An arginine on one of the target's helices offered a positive charge beside a largely hydrophobic surface, and the starting binder met it with aspartates. The target was a bacterial aconitase A/isopropylmalate dehydratase small subunit swivel domain-containing protein, and the binder was a 64-residue minibinder that engaged it with two helices. All structures and binding effects described here were computed, not measured.

Target sequence: MDEELEGPVLLKVGDDVSTDDILPAGARILPYRSNIPAISRFAFENLGEGYQARVRELDRKGHMVVAGSNYGQGSSREHAALAPRYLGVLAILARSFARIHQQNLANFGILPLVFENPEDWERIEEGDVLRLEGVRTFLSGGEETLEVRNGSRDERYRLLAPLTRRQREMILAGSVLNLFREERMSG

Starting binder: SNEEKAEIYRDIMFGLFEAYLELKAEFMRKNPDATEEDIEKFSDFLYDVVLALLKYFRKKLANL

Co-folded model of the target and the binder:
């Protein structure tokens, strides 16, 4: 595992973003729950103009989402976590998460990070490149804090993620999917 | 080629998450009287299976 994960912030959202905001109600009309590629095209469509185009430009390589308080409130449907995973979301940095959505994110291999200082949300902008330092050590060990470097602004933030052992392993295993694509594209 | 193998392995690994959802849905359909605890226990079992398979294919990718 790489000690660092790096990616651009493709979406910054505010407070109280619901699971319906993440994956709009229209997606429920799709007949198959396992058709994640099809429903992922609706993810975040009402929250960030141009987000889907930016995902296509990255070919679903790893990227970050920055969110306010109570991210993922509302229904607890797992598709609202898996669709972002399919699109290449590595981590979501939020002021806080709705509890069940935080668990769903981690279970599908997305790192749900909570700002230690909530004011750091204001410092990060879409397009900034964030680097999650010491990720393998954080996920493998007992540390509950992670340092995130904003190379675009020469800033550092501390974030928290209380995770179960299995969730830590899911995130470690799942991160390989996005890193392998980045290496292939870089070569 | 190794690039073709890597894409196949990634597709399988991502498909494990889709398989999780389908298997959970099938369990619920076949067990309409299942409690929330029953569903959580089955879900935990499925997550353990998915994790074991993700680790397997991660090793296959690393050896390319």
């Amino acid at each position: 595992m790489d000690e660092e994960l790096e990616g651009p912030v493709l979406l910054k959202v505010g407070d109280d973003v619901s699971t319906d905001d993440i994956l709009p109600a229209g997606a429920r009309i799709l007949p198959y729950r396992s058709n994640i590629p099809a429903i992922s095209r609706f993810a975040f469509e009402n929250l960030g103009e141009g987000y889907q185009a930016r995902v296509r430009e990255l070919d679903r390589k790893g990227h970050m989402v920055v969110a306010g308080s109570n991210y993922g409130q509302g229904s607890s449907r797992e598709h609202a976590a898996l669709a972002p995973r399919y699109l290449g979301v590595l981590a979501i940095l939020a002021r806080s998460f709705a509890r069940i959505h935080q668990q769903n994110l981690a279970n599908f291999g997305i790192l749900p990070l909570v700002f230690e200082n909530p004011e750091d949300w204001e410092r990060i902008e879409e397009g900034d490149v964030l680097r999650l330092e010491g990720v393998r050590t954080f996920l493998s060990g007992g540390e509950e804090t992670l340092e995130v470097r904003n190379g675009s602004r020469d800033e550092r933030y501390r974030l928290l993620a209380p995770l179960t052992r299995r969730q830590r392993e899911m995130i470690l295993a799942g991160s390989v999917l996005n890193l392998f694509r980045e290496e292939r594209m870089s070569g | 080629s190794n690039e073709e193998k890597a894409e196949i392995y990634r597709d399988i690994m991502f498909g494990l998450f889709e398989a999780y959802l389908e298997l959970k849905a099938e369990f619920m359909r076949k067990n309409p009287d299942a409690t929330e605890e029953d569903i959580e226990k089955f879900s935990d079992f499925l997550y353990d299976v998915v994790l074991a398979l993700l680790k397997y294919f991660r090793k296959k990718l690393a050896n390319l």

Each mutant was made from, and compared with, the reference, meaning the best design up to that point. The starting binder was the first reference.

## Mutant 1: E22Y+L51D

The predicted binding of E22Y+L51D fell far short of the reference. Binder Leu51 had rested against target Glu169 and Met170, while binder Glu22 only grazed target Ser34. The mutant could not be placed reliably and was dropped. An aspartate beside the target's glutamate plausibly replaced packing with repulsion, though neither edit was tested alone.

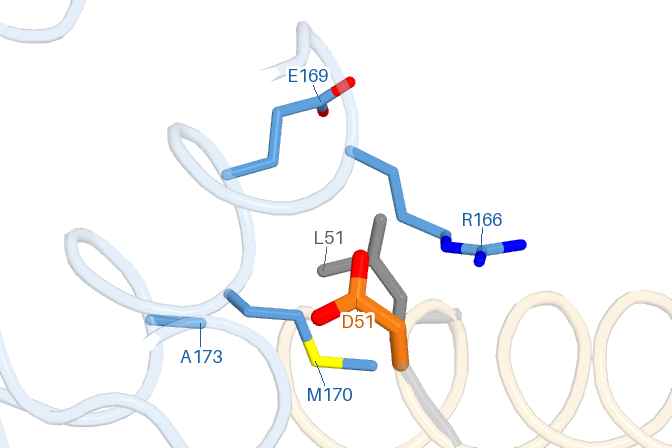
L51D laid onto the earlier design's pose, with the old side chain gray, the new one orange, and target Arg166, Glu169, Met170 and Ala173 blue. These views use one predicted model apiece and draw its polar contacts as dashes; some don't hold up in repeat predictions, and the text doesn't count them.

## Mutant 2: R10E+K24F

R10E+K24F was modelled as about as good a binder as the reference and was not kept. Binder Glu10 formed a salt bridge with target Arg60, while binder Phe24 gave up the lysine's bridge to target Glu78 and found no lasting partner. Gain and loss may have cancelled.

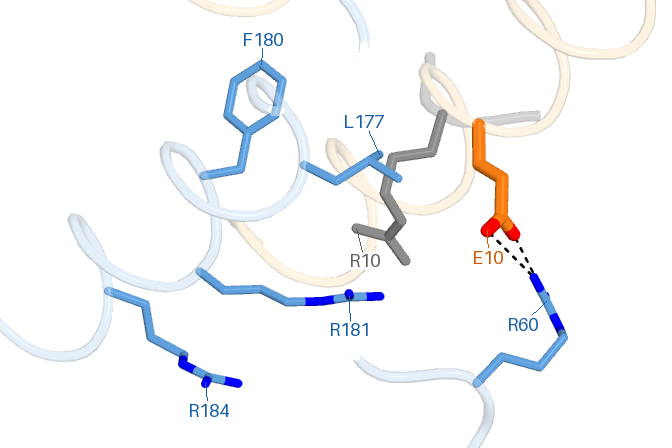
R10E with target Arg60, Leu177 and Phe180.

## Mutant 3: E18P

E18P was predicted to leave binding essentially unchanged, so the reference stood. Proline often disrupts helices, but here it lay against target Ile36 as the glutamate had, suggesting that this contact needed no charge.

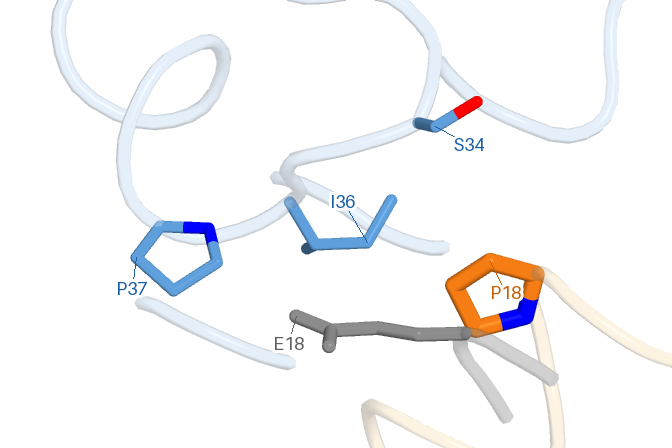
E18P with target Ser34, Ile36 and Pro37.

## Mutant 4: L51Y

L51Y was a keeper, with better predicted binding, and became the reference. Binder Tyr51 retained the packing against target Glu169 and Met170, reached Arg166, and hydrogen-bonded to Glu169. A larger side chain with a polar tip may have suited this partly charged patch, although the binder also shifted, changing contacts elsewhere.

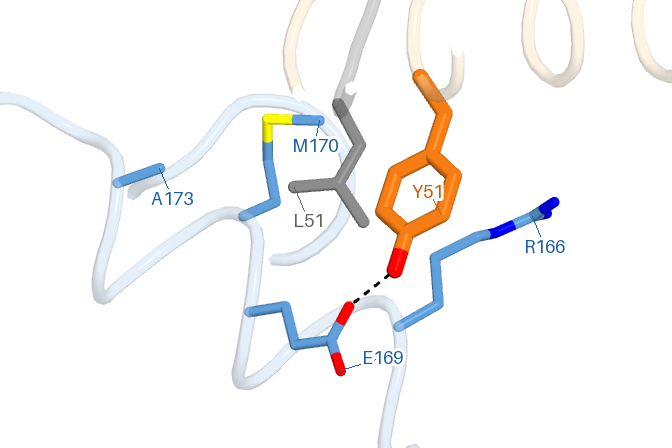
L51Y with target Arg166, Glu169 and Met170.

## Mutant 5: L21S

With L21S installed, the design was expected to be a far inferior binder and was discarded. Binder Leu21 had nestled among target Ile36, His79 and Leu82, whereas the mutant yielded no dependable pose. Serine was probably too small and polar for this mostly hydrophobic spot.

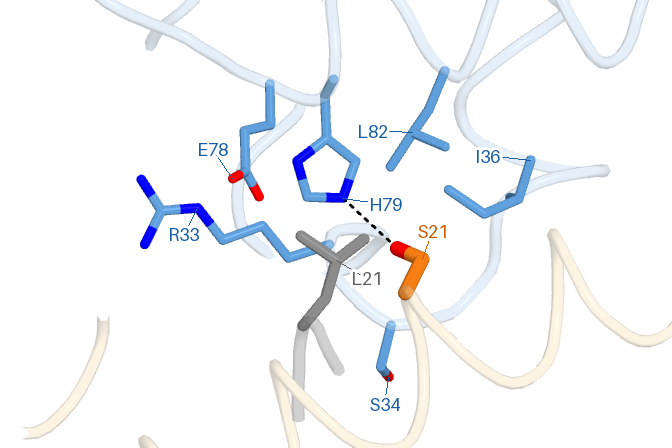
L21S with target Ile36, His79 and Leu82.

## Mutant 6: E18F+Y47Q

Computed binding after E18F+Y47Q deteriorated sharply, leaving the pose uncertain and the reference in place. Binder Glu18 had touched target Ser34 and hydrogen-bonded to the backbone of Ile36. Binder Tyr47 had bonded to the backbone of target Asn107 and contacted Phe108, Arg166 and Met170. Phenylalanine lacks a hydrogen-bonding side chain and glutamine offers little hydrophobic surface, so either edit could have been responsible.

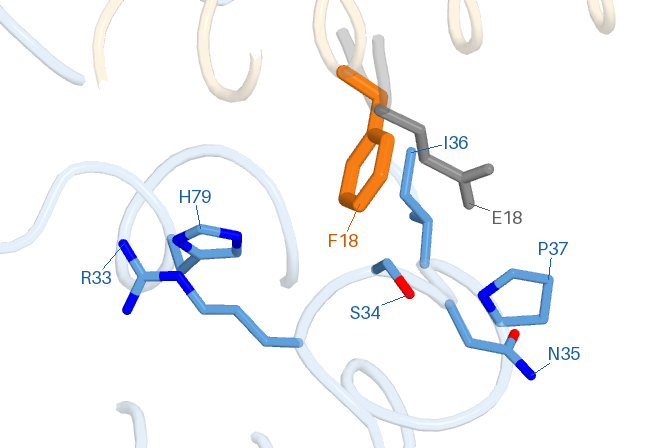
E18F with target Ser34, Ile36 and His79.

## Mutant 7: R10K+E18D

In predicted binding, R10K+E18D greatly underperformed the reference and was set aside, with no trustworthy pose. Binder Arg10 and Glu18 had hydrogen-bonded to the target backbone at Tyr86 and Ile36, respectively. Both edits preserved charge but shortened reach. Since both positions had tolerated bolder changes in the starting binder, the contacts did not fully explain so large a loss.

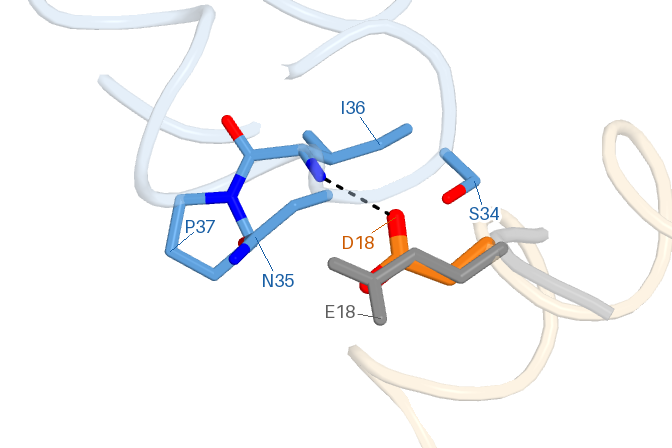
E18D with target Ser34, Asn35, Ile36 and Pro37.

## Mutant 8: Y47L

Y47L was modelled as a better binder than the reference and was carried forward alongside L51Y. Binder Leu47 stayed against target Asn107 and Phe108 but lost the tyrosine's hydrogen bond and its contacts with target Arg166 and Met170. Meanwhile, binder Asp44 gained a salt bridge and a backbone hydrogen bond to Arg166. The smaller leucine may have let that arginine settle against the aspartate.

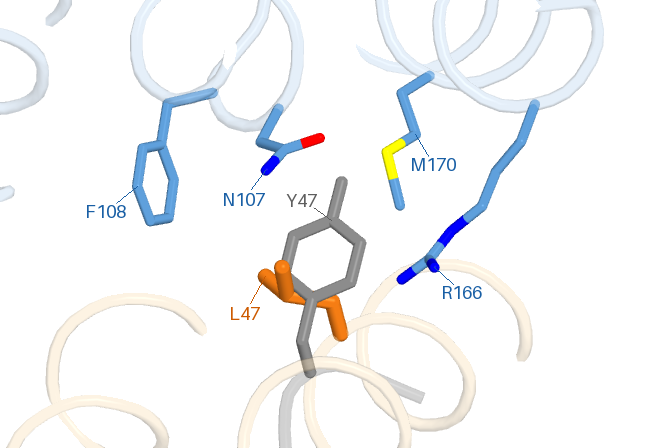
Y47L with target Asn107, Phe108, Arg166 and Met170.

## Mutant 9: R58K+A62E

R58K+A62E was predicted to make little difference to binding and was not adopted. Binder Lys58 still touched target Leu179 but lacked the arginine's salt bridge to Glu182 and its hydrogen bonds to the target backbone. Binder Glu62 remained on target Phe180, close to the like-charged Glu183. These changes looked unfavorable and did not account for the even result.

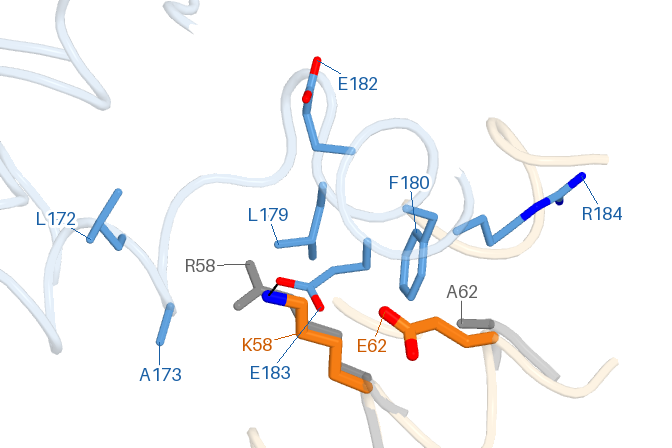
R58K+A62E with target Leu179, Phe180, Glu182 and Glu183.

## Mutant 10: Y51R

Y51R brought no real gain or loss in predicted binding, and the reference held. Binder Tyr51 by now lay against target Met170 and Ala173. The arginine kept the Met170 contact and paired with target Glu169, but also approached target Arg166, where repulsion may have offset the new salt bridge.

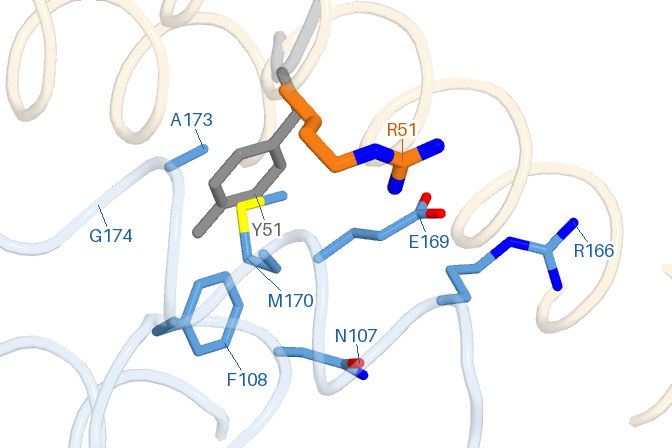
Y51R with target Arg166, Glu169, Met170 and Ala173.

## Mutant 11: L21R

Carrying L21R, the design was expected to be an inferior binder and was dropped. Binder Arg21 kept contact with target His79 and Leu82 and formed a salt bridge with Glu78, but left Ile36. Its long hydrocarbon stem may have preserved packing that serine could not, yet the added charge pair apparently did not make up for leucine's fit.

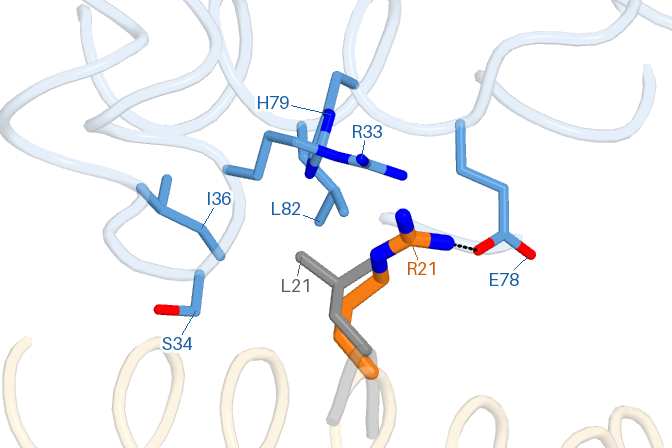
L21R with target Ile36, Glu78, His79 and Leu82.

## Mutant 12: R58K

Modelled binding after R58K alone remained comparable, so the reference kept its arginine. Binder Lys58 hydrogen-bonded to the target backbone at Leu172, Ala173 and Ser175 and stayed against Leu179. The salt bridge to target Glu182 disappeared again, suggesting that it contributed little.

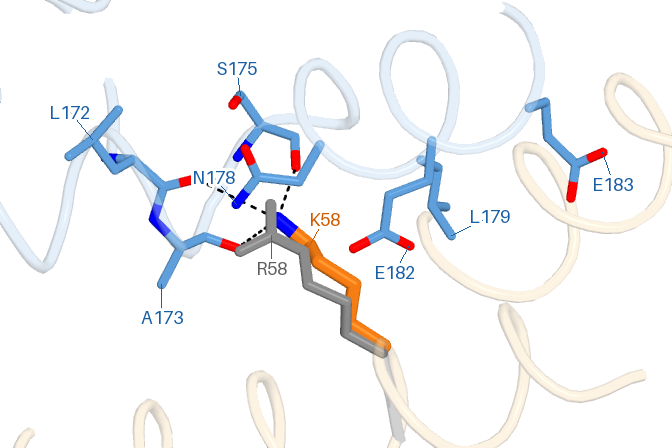
R58K with target Leu172, Ala173, Ser175 and Leu179.

## Mutant 13: R29K+Y51L

R29K+Y51L outperformed the reference in predicted binding and replaced it. Binder position 29 had no persistent target contact before or after. The restored Leu51 lay against target Glu169 and Met170, binder Lys55 regained a salt bridge to Glu169, and binder Asn2 bonded to the backbone of target Phe180. The preferred residue at binder position 51 may have depended on its neighbor at 47, now leucine, but neither edit was isolated in this background.

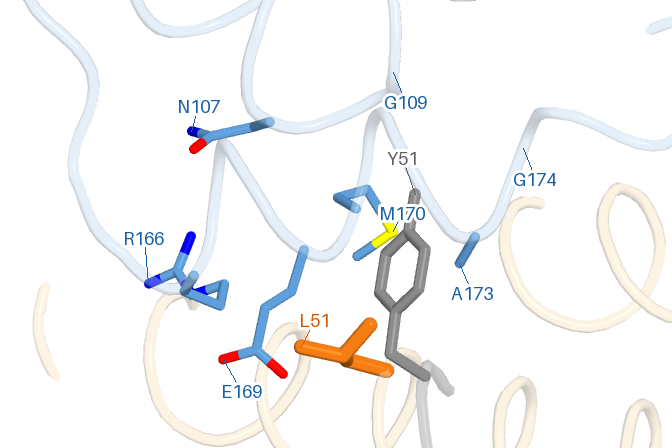
Y51L with target Glu169, Met170 and Ala173.

## Mutant 14: K5M

K5M was computed to be about as good a binder as the reference and was not retained. Methionine leaned on target Phe180 just as lysine had, so the contact probably relied on the side chain's nonpolar length more than its charge.

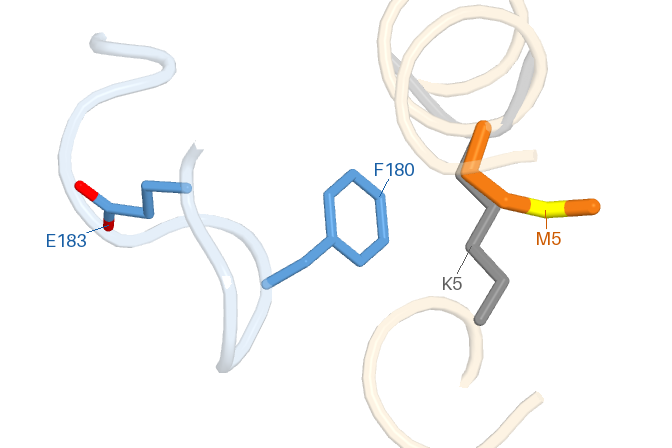
K5M with target Phe180 and Glu183.

## Mutant 15: R58Q

R58Q was predicted to weaken binding and was discarded. Binder Arg58 had hydrogen-bonded to the backbone of target Leu172 and Ala173, which glutamine only brushed. The binder shifted, and its Asn2 and Lys5 lost contact with target Phe180. Backbone carbonyls near a helix end attract positive groups, which may be why lysine could substitute and the shorter, neutral glutamine could not.

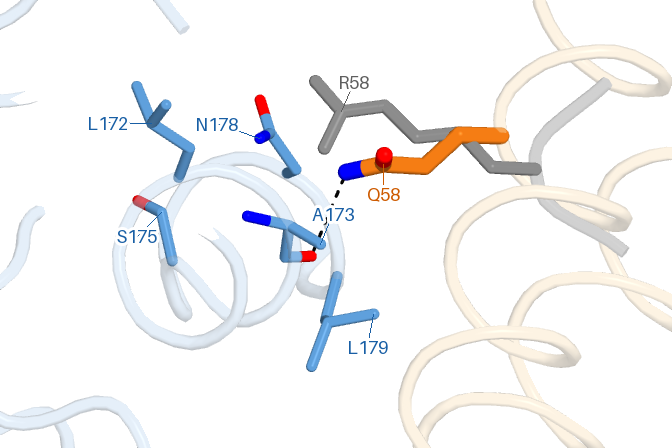
R58Q with target Leu172, Ala173, Asn178 and Leu179.

## Mutant 16: M13Y

M13Y was one to drop, with far worse predicted binding. Binder Met13 had fitted against target Arg85 and Gly174. The mutant adopted a different pose, its tyrosine hydrogen-bonding to target Ser175 and Asn178 and touching Leu177. The rigid ring probably could not fit where flexible methionine had, and the new bonds did not compensate.

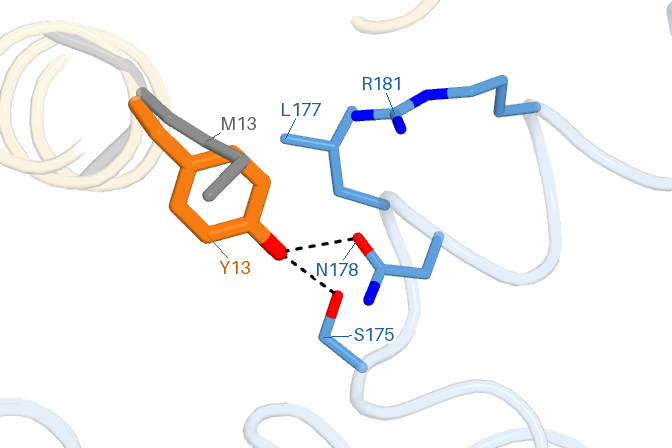
M13Y, with the old binder laid onto the new pose, beside target Ser175, Leu177 and Asn178.

## Mutant 17: F17D+R58S

With F17D+R58S in place, the design was expected to be a much poorer binder and was rejected. Binder Phe17 had spanned target Leu82, Phe108 and Met170. In a shifted pose, the aspartate kept only Leu82 of these and paired with target Arg85, while binder Ser58 lost the arginine's bonds to the target backbone. Both losses plausibly mattered, but their shares could not be separated.

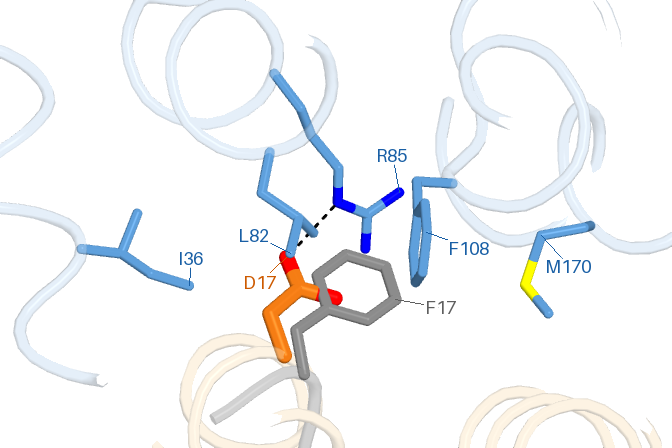
F17D with target Leu82, Arg85, Phe108 and Met170.

## Mutant 18: F14L

Predicted binding deteriorated after F14L, and the reference stood. Binder Phe14 had covered target Ile36, Arg85 and Tyr86; leucine exchanged the Arg85 contact for one with target Pro37. A broad aromatic face probably suited the arginine and tyrosine better than a branched side chain did.

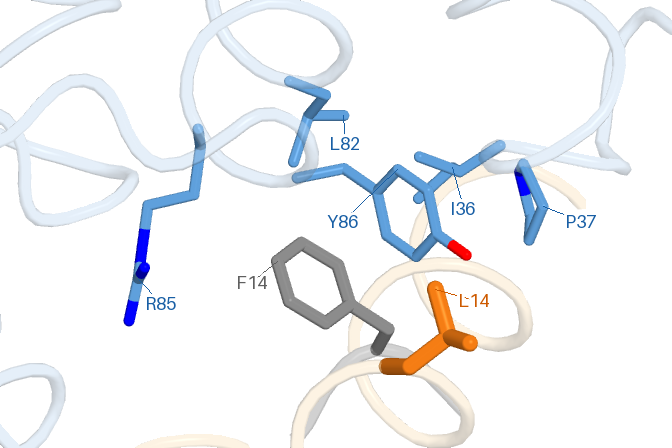
F14L with target Ile36, Pro37, Arg85 and Tyr86.

## The final design and its lessons

The best design overall was mutant 13, predicted to bind far better than the start. Because L51Y had been reversed, it differed from the starting binder only by R29K+Y47L, and its interface was modelled with confidence.

Final binder: SNEEKAEIYRDIMFGLFEAYLELKAEFMKKNPDATEEDIEKFSDFLLDVVLALLKYFRKKLANL

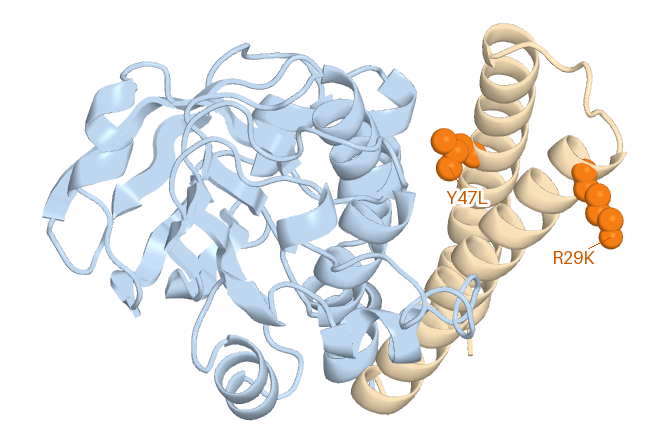
The final complex, with the target pale blue, the binder pale orange, and the side chains changed by R29K+Y47L as orange spheres.

The predictions favored a hydrophobic center on the binder: aromatic Phe14 against target Arg85 and Tyr86, Leu21 among target Ile36, His79 and Leu82, and flexible Met13 beside target Gly174. Binder Phe17 also lay in this center, though it was never edited alone. On the binder's second helix, they favored leucine at 47 against target Asn107 and Phe108, and a side chain at 51 able to cover target Met170, with leucine in the best design.

Around that center, the favored design matched charges, with binder Asp44 and Asp48 at target Arg166, binder Lys24 at target Glu78, and binder Lys55 at target Glu169, although these pairs were not tested individually. Binder position 58 did best with arginine or lysine reaching toward the target backbone. The predictions argued against serine or arginine at binder position 21, tyrosine at 13, leucine at 14 and glutamine at 58, and, less certainly because the edits came in pairs, against aspartate at 17 or 51. Above all, they favored keeping the central hydrophobic packing over trading it for a new salt bridge or hydrogen bond.